# Tuning a minibinder against a Chthonomonas peroxiredoxin

How can one small protein complement a surface that mixes exposed aromatic rings, positive charges and backbone groups available for hydrogen bonding? This site on the thioredoxin-dependent peroxiredoxin from Chthonomonas presented all three, spread across loops and a short stretch of helix.

Target sequence: MASTLLPIGVPAPVFDILMPDGTAWPTSYFQGKKRLVLVFYPGDFTPICTAQLCLLRDHWNQLLEHDALVVGINPAKPSKHRLFAEKFAFPFPLISDQGHKIAKAYGCCSWFGINRRTVYIVDKKGLIAYACRGNPNIAELLQVLRSLHDEPPYASAHNGMVSTHTAQIPDP

Starting minibinder, 80 residues: QLLKDYRKVVKQFEEYGFDADEIRMFLEKLKEDPKFKTPELQKLIEEALRMLEKSPKSYNKEVLRILQKIYKAYKGEEEQ

Predicted starting complex, target first:
């Protein structure tokens, strides 16, 4: 049975992101706040995975300017993820998906239990806006982010929701 | 099970565009599988991993040929 990518426009399956500071947030927390660049990759410290994540690190500020957070997903233990992120100074979380639960929900686990390299972008509405099997170049990802029209209509609501206008700073 | 249809797995490497890291992770998984712990199978797995080290971001038909050798050796042991 071959894994298939999630269709554009469907709700992204929810999972917990463990941030570097030890707090855990469900992906649904970021609706209206951030887009998510989900990177499923085969293994920590492997050559292609290292190059892919290093490139995302190098463009981290451009991703943040588009209200986008990178999340790496791989079944390695938390200790291995920590060593990998420390060695290459990754500013984004690496999720320990032991058992491939997240990868299976996203169609990124082969039937023999290896992550297939895949990138999704989840928009601010929590919907899949981009899906690519492989290692898309950074210019493609940035162009997709620039094209999104997914700001919540209530970000400046009158009834005391004058909370964070930062959720409305996705336009450059 | 992972290995009931090893020929199907090798075919998927060719048809679905698996990259060198994906194949590397598969070989590491086989290396730790008790059914593959025989000296012959371990030698073939290590040979394939060494080939991947020579060209870390790519692989060639030699890696795929070794994967086929692993399959044949495994099936020969299973059938005895």
């Amino acid at each position: 049975m071959a894994s298939t990518l999630l269709p554009i426009g469907v709700p992204a399956p929810v999972f917990d992101i463990l941030m570097p500071d030890g707090t855990a947030w469900p992906t649904s927390y970021f609706q209206g706040k951030k887009r998510l660049v989900l990177v499923f990759y085969p293994g920590d410290f492997t050559p292609i995975c290292t190059a892919q994540l290093c490139l995302l690190r190098d463009h981290w500020n451009q991703l943040l300017e588009h209200d986008a957070l990178v999340v790496g997903i791989n079944p390695a233990k938390p200790s291995k993820h920590r060593l990998f992120a420390e060695k290459f100074a990754f500013p984004f979380p690496l999720i320990s998906d032991q058992g491939h639960k997240i990868a299976k929900a996203y169609g990124c686990c082969s039937w023999f239990g290896i992550n297939r390299r895949t990138v999704y972008i989840v928009d601010k509405k929590g919907l899949i806006a981009y899906a690519c099997r492989g290692n898309p170049n950074i210019a493609e990802l940035l162009q997709v982010l620039r094209s999104l029209h997914d700001e919540p209509p209530y970000a400046s609501a009158h009834n005391g929701m004058v909370s964070t206008h930062t959720a409305q700073i996705p336009d450059p | 099970q992972l290995l009931k249809d090893y020929r199907k797995v090798v075919k998927q490497f060719e048809e679905y565009g698996f990259d060198a890291d994906e194949i590397r992770m598969f070989l590491e998984k086989l290396k730790e599988d008790p059914k593959f712990k025989t000296p012959e199978l371990q030698k073939l797995i290590e040979e394939a991993l060494r080939m991947l080290e020579k060209s870390p971001k790519s692989y060639n038909k030699e890696v795929l040929r070794i994967l086929q050798k692993i399959y044949k050796a495994y099936k020969g042991e299973e059938e005895q």

All structures and binding outcomes described here came from computation, and none was measured.

Initially, the binder's first helix lay against target W111 and F112. The following loop and second helix faced target R116, R117 and the segment from P42 to C49. Each mutant was built from and compared with the parent sequence, meaning the best design up to that point.

## M25→Q/K57→L

M25→Q/K57→L was predicted to destabilize the complex severely. Binder M25, in helix 2, had rested against target P42, G43 and I114, while loop residue K57 had met target P47 and I48. The mutant could not be placed reliably. A polar amide may suit methionine's largely nonpolar surroundings poorly, but either mutation could have been responsible.

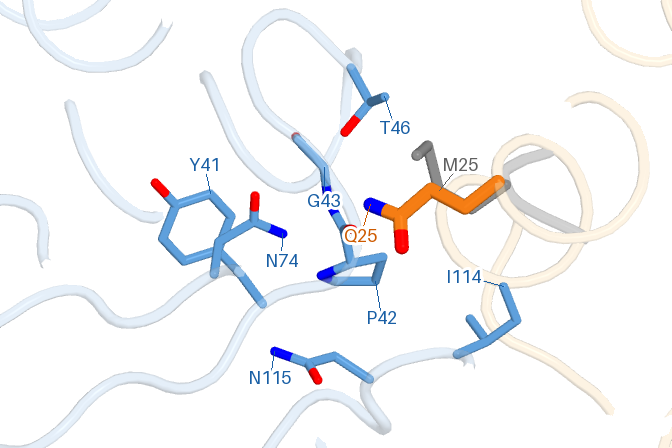
M25→Q overlaid on the parent pose near target P42, G43 and I114, with the old side chain gray, the new one orange and target residues blue. In every panel, a dashed line is a polar contact in that particular model; only those that persist from model to model count as bonds in the text.

## F13→Y/M25→L

Predicted stability fell with F13→Y/M25→L. In binder helix 1, F13 had packed against target F112, whereas tyrosine found no consistent partner. Binder L25 retained target P42 and I114 but exchanged G43 for T46, and binder Q12 lost its hydrogen bond to target W111. Even conservative changes, an added hydroxyl and a branched chain, apparently disturbed the fit when combined.

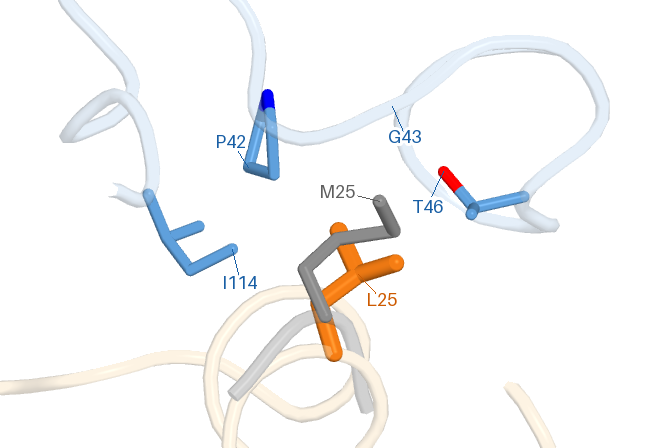
M25→L among target P42, G43, T46 and I114.

## L2→W/M25→E

For L2→W/M25→E, the prediction was a much less stable complex. Binder L2, in helix 1, had touched target F112, and no dependable pose emerged to show the new contacts. The bulk of tryptophan, or the cost of stripping water from a glutamate beside target P42 and I114, might explain the loss.

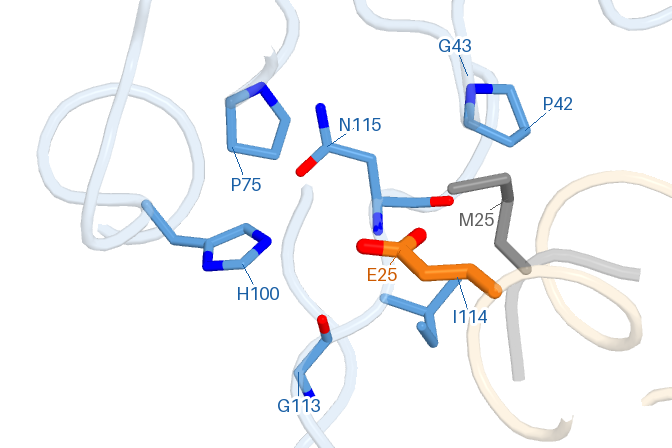
M25→E superimposed on the parent pose beside target P42, G43 and I114.

## F13→R/D21→M

F13→R/D21→M was expected to destabilize the complex greatly. Binder D21, in helix 2, had hydrogen-bonded to target T46 and the backbone of I48 and C49, and formed a salt bridge with target R117. Methionine cannot reproduce that network, while arginine put a charge where binder F13 had met target F112. The binding arrangement was uncertain, and the two effects could not be separated.

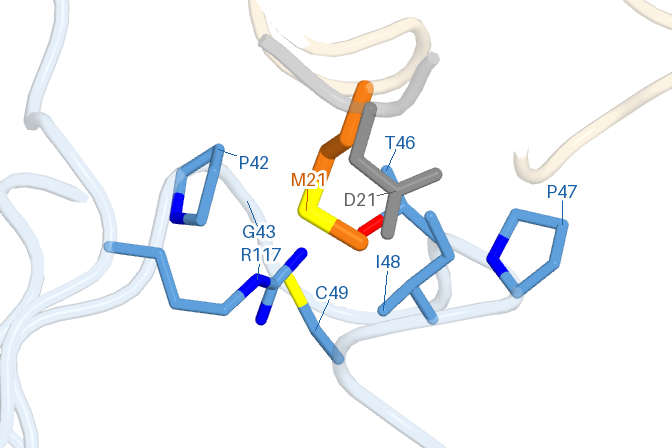
D21→M laid onto the parent pose with target T46, I48, C49 and R117.

## E22→Y/F26→T

Together in helix 2, E22→Y/F26→T sharply destabilized the modelled complex. Binder E22 had made a salt bridge with target R116 and a hydrogen bond to the R117 backbone. Tyrosine packed more widely but made neither, suggesting that extra contact was a poor substitute for charge pairing. Binder T26 still touched target F112, now joined by binder L30, but helix 1 lost hydrogen bonds to target W111 and R116.

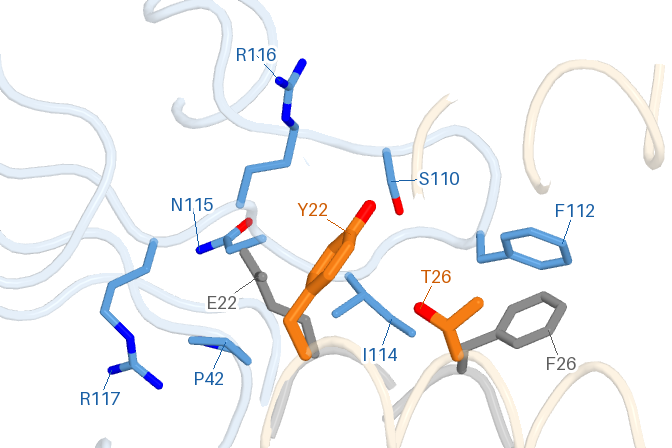
E22→Y/F26→T with target P42, F112, R116 and R117.

## R24→K/F26→L

A large destabilization was predicted for R24→K/F26→L. From binder helix 2, R24 had contacted target P47, and F26 had contacted target F112. The replacements preserved charge and hydrophobicity, yet yielded no trustworthy pose. Side-chain shape may therefore have mattered at one or both positions.

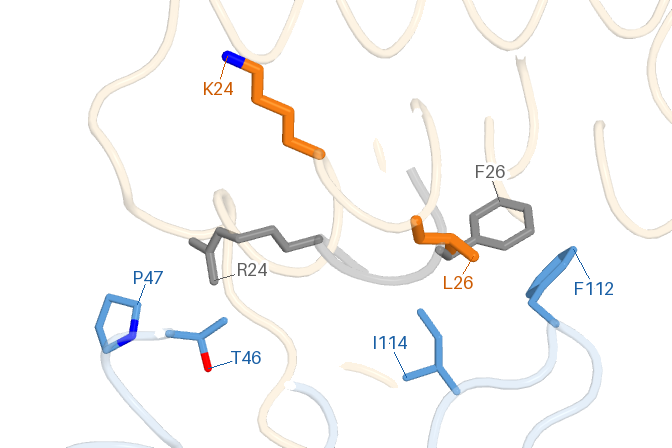
R24→K/F26→L near target T46, P47, F112 and I114.

## A20→D/E22→F

A20→D/E22→F was computed to destabilize the complex markedly. Binder position 20, in helix 2, only grazed target I48 before and after. Binder F22 lay against target S110, I114 and N115, without glutamate's polar bonds, and the hydrogen bond from binder Q12 to target W111 disappeared. Losing the acid at position 22 was again a plausible cause.

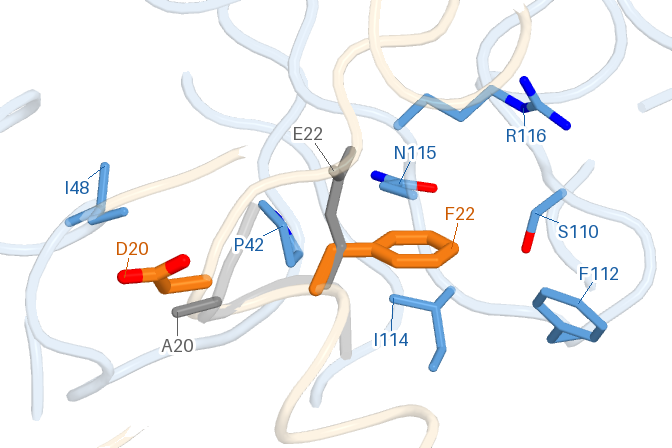
A20→D/E22→F alongside target I48, S110, I114, N115 and R116.

## D19→Y/D21→Y

With D19→Y/D21→Y, the complex was predicted to be far less stable. Binder D19, in the loop before helix 2, had touched target I48 and, like binder D21, paired with target R117. No convincing pose was found. Bulky neutral rings could not maintain those salt bridges and may also have crowded the site.

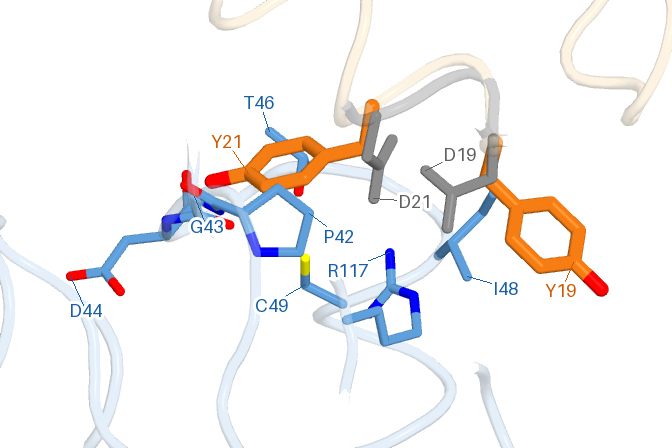
D19→Y/D21→Y overlaid on the parent pose near target T46, I48, C49 and R117.

## D19→I/K29→D

The calculations indicated strong destabilization for D19→I/K29→D. Isoleucine removed a charge partner of target R117, while aspartate reversed the charge of a helix 2 residue that had merely brushed target F112, G113 and I114. The lost salt bridge seemed the simpler explanation, but the mutant's placement was unresolved and neither mutation was tested alone.

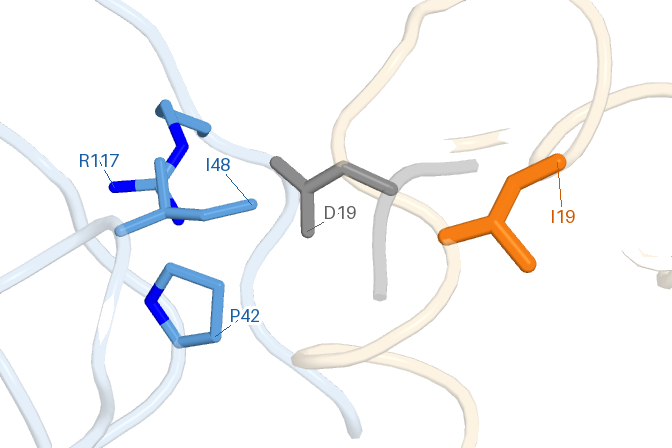
D19→I placed on the parent pose with target P42, I48 and R117.

## Q1→N/E22→H

Q1→N/E22→H was predicted to destabilize the complex. The binder's first residue went from a marginal contact with target W111 to none that persisted. Binder H22 kept target P42 and hydrogen-bonded to the N115 backbone, but lacked the bonds to R116 and R117. Histidine's polarity probably could not replace a negative charge.

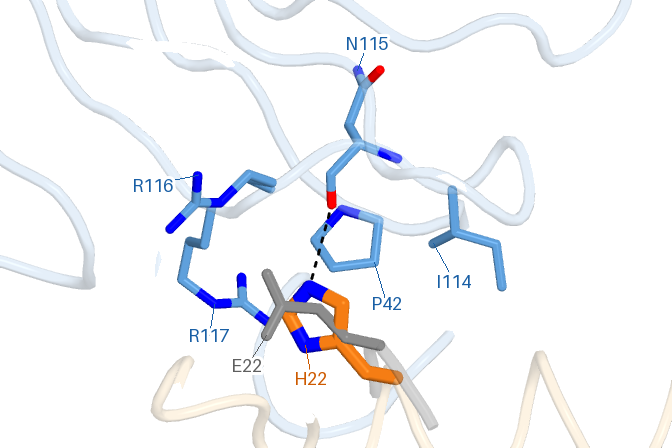
E22→H beside target P42, N115, R116 and R117.

## D21→K/P56→L

Computed stability dropped steeply with D21→K/P56→L. Binder P56 had met target P47 from a loop, and the mutant had no well-defined binding mode. Lysine at position 21 would probably repel target R117 and could not accept aspartate's hydrogen bonds, although replacing the rigid proline may also have contributed.

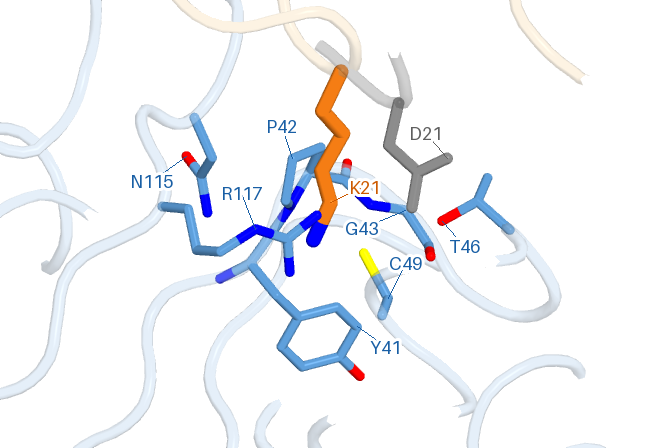
D21→K superimposed on the parent pose among target T46, C49 and R117.

## L2→A/D19→F

L2→A/D19→F was expected to destabilize the complex substantially. Shortening binder L2 removed its contact with target F112. Binder F19 lay against target R117, R133 and G134 without a salt bridge, and nearby binder D21 lost its hydrogen bond to target T46. The disturbance thus appeared to spread beyond the mutated residues.

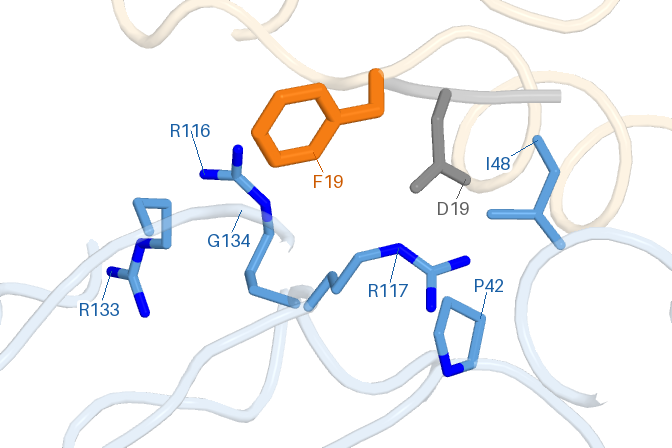
D19→F with target I48, R117, R133 and G134.

## F18→Y/E22→Q

A less stable complex was predicted for F18→Y/E22→Q. In the binder's loop, tyrosine kept phenylalanine's contacts with target F112 and R116 and added S110. Binder Q22 hydrogen-bonded to the target N115 backbone in place of glutamate's bonds to R116 and R117. Because glutamine is nearly glutamate's size, the result suggested a role for the charge itself.

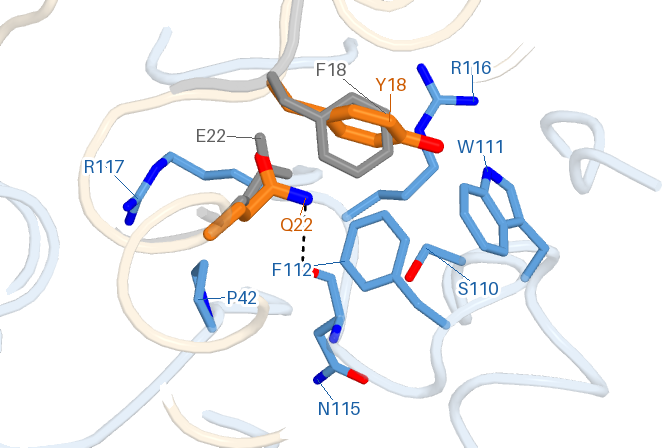
F18→Y/E22→Q near target S110, F112, N115 and R116.

## F18→L/E22→Q

F18→L/E22→Q strongly destabilized the predicted complex. Binder L18 made no lasting target contact, Q22 retained only target P42, and binder Q12 lost its hydrogen bond to target W111. This mutant differed from the previous one only at position 18, so tyrosine was favored over leucine in this background, perhaps because a ring could span target F112 and R116.

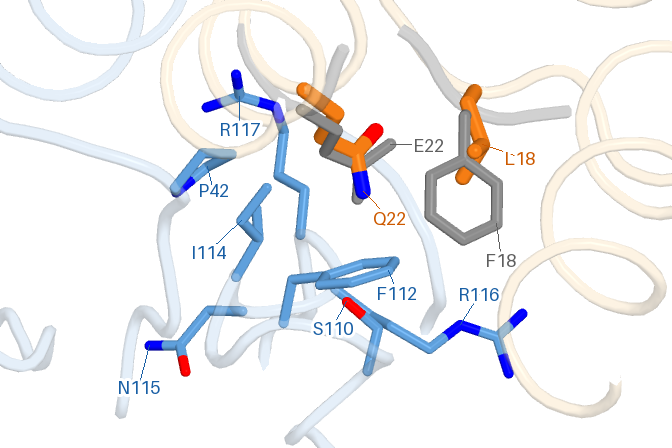
F18→L/E22→Q beside target P42, F112, R116 and R117.

## Q12→T/Y16→E

Q12→T/Y16→E was predicted to stabilize the complex. In binder helix 1, T12 preserved the hydrogen bond to target W111 and added packing against F112. Binder E16 kept tyrosine's backbone hydrogen bond with target R116 and gained a salt bridge to it. Elsewhere, binder F18 reached target S110 and binder F26 reached target I114, while binder K57 left target P47. Either mutation may have helped by adding an interaction while retaining the old one, and both entered the parent sequence.

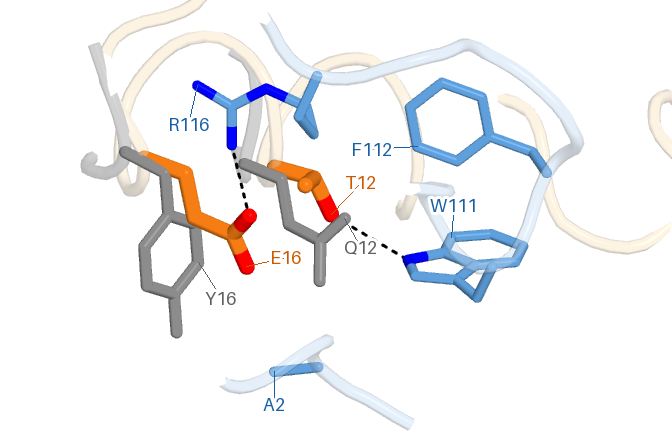
Q12→T/Y16→E with target A2, W111, F112 and R116.

## D5→P/F13→R

D5→P/F13→R left predicted stability essentially unchanged. In the new parent sequence, these helix 1 residues had touched target W111 and F112, respectively. The pose now shifted: proline had no steady partner, and arginine met target C132, formed backbone hydrogen bonds with A131 and R133, and paired with E140. Binder K8 and V9 also left target W111. The similar outcome thus described a different interface and did not show that arginine suited the original one. Neither mutation was kept.

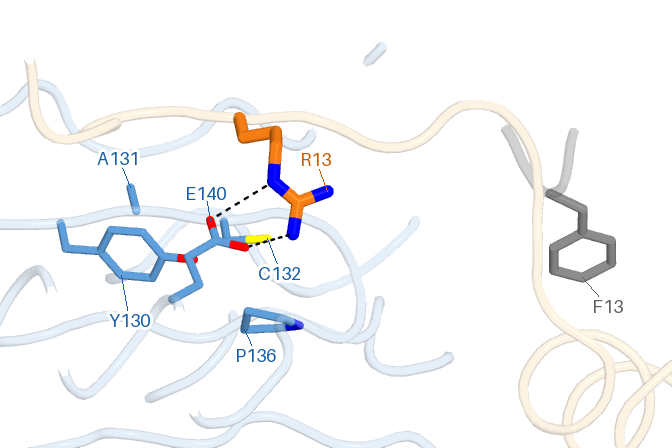
F13→R near target A131, C132 and E140, with the parent binder laid onto the new pose.

## F26→Y/K57→E

F26→Y/K57→E was computed to be roughly neutral. Binder Y26 packed against target F112 and I114 just as phenylalanine had, suggesting room for a hydroxyl on the ring. Binder position 57 lost only a glancing contact with target I48. The parent sequence stayed as it was.

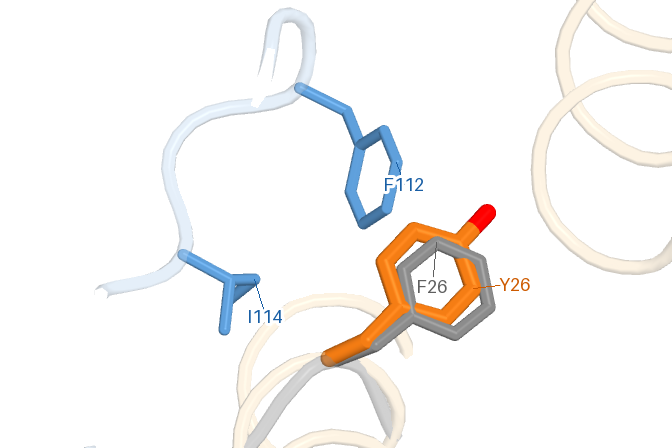
F26→Y beside target F112 and I114.

## V9→I/R24→I

The prediction for V9→I/R24→I was a more stable complex. In helix 1, binder I9 retained valine's partners, target W111 and F112, and its extra carbon may have improved the fit. Binder R24 had by then rested on target T46, whereas isoleucine only skimmed T46 and P47. Binder D21 gained contact with target P47, and binder P56 with target I48, but binder T12 lost its hydrogen bond to target W111. These mixed changes did not clearly explain the gain. Both mutations were carried forward.

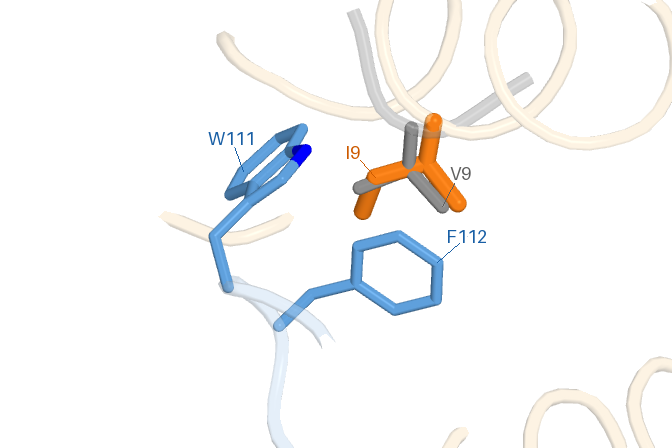
V9→I with target W111 and F112.

## The resulting design

The best design overall carried V9→I/Q12→T/Y16→E/R24→I. Its interface was modelled with confidence, and the mutations together were predicted to stabilize the complex relative to the start.

Final sequence: QLLKDYRKIVKTFEEEGFDADEIIMFLEKLKEDPKFKTPELQKLIEEALRMLEKSPKSYNKEVLRILQKIYKAYKGEEEQ

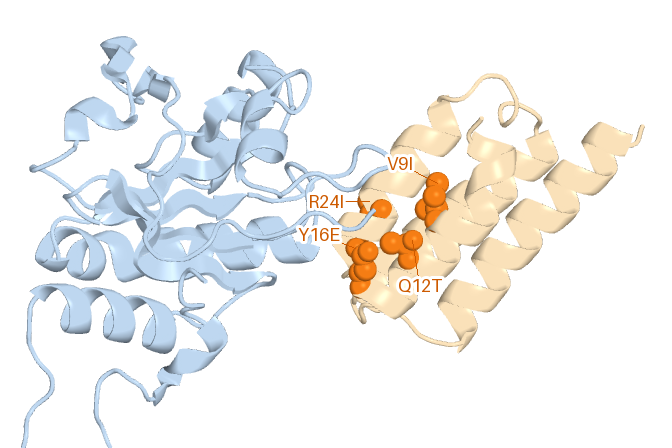
The whole final complex, with the target pale blue, the binder pale orange and side chains that differ from the start as orange spheres.

## What this target wants from a binder

The predictions favored acidic side chains facing the target's arginines: aspartates at binder positions 19 and 21 for R117, and glutamates at 16 and 22 for R116. Binder D21 also hydrogen-bonded to target T46 and the backbone of I48 and C49, a role suited to a short carboxylate.

Around these charges, they favored well-fitted nonpolar groups. Binder I9, T12 and F13 covered the patch formed by target W111 and F112, an aromatic ring at binder position 18 spanned target F112 and R116, and binder M25 lay against target P42, G43 and I114. At binder position 26, phenylalanine or tyrosine appeared suitable.

The main changes to avoid were replacements of binder D19, D21, E22 or M25, and loss of the ring at 18 or 26, since every mutant containing one was predicted to destabilize the complex. Because mutations came in pairs, these preferences for individual positions remained inferences.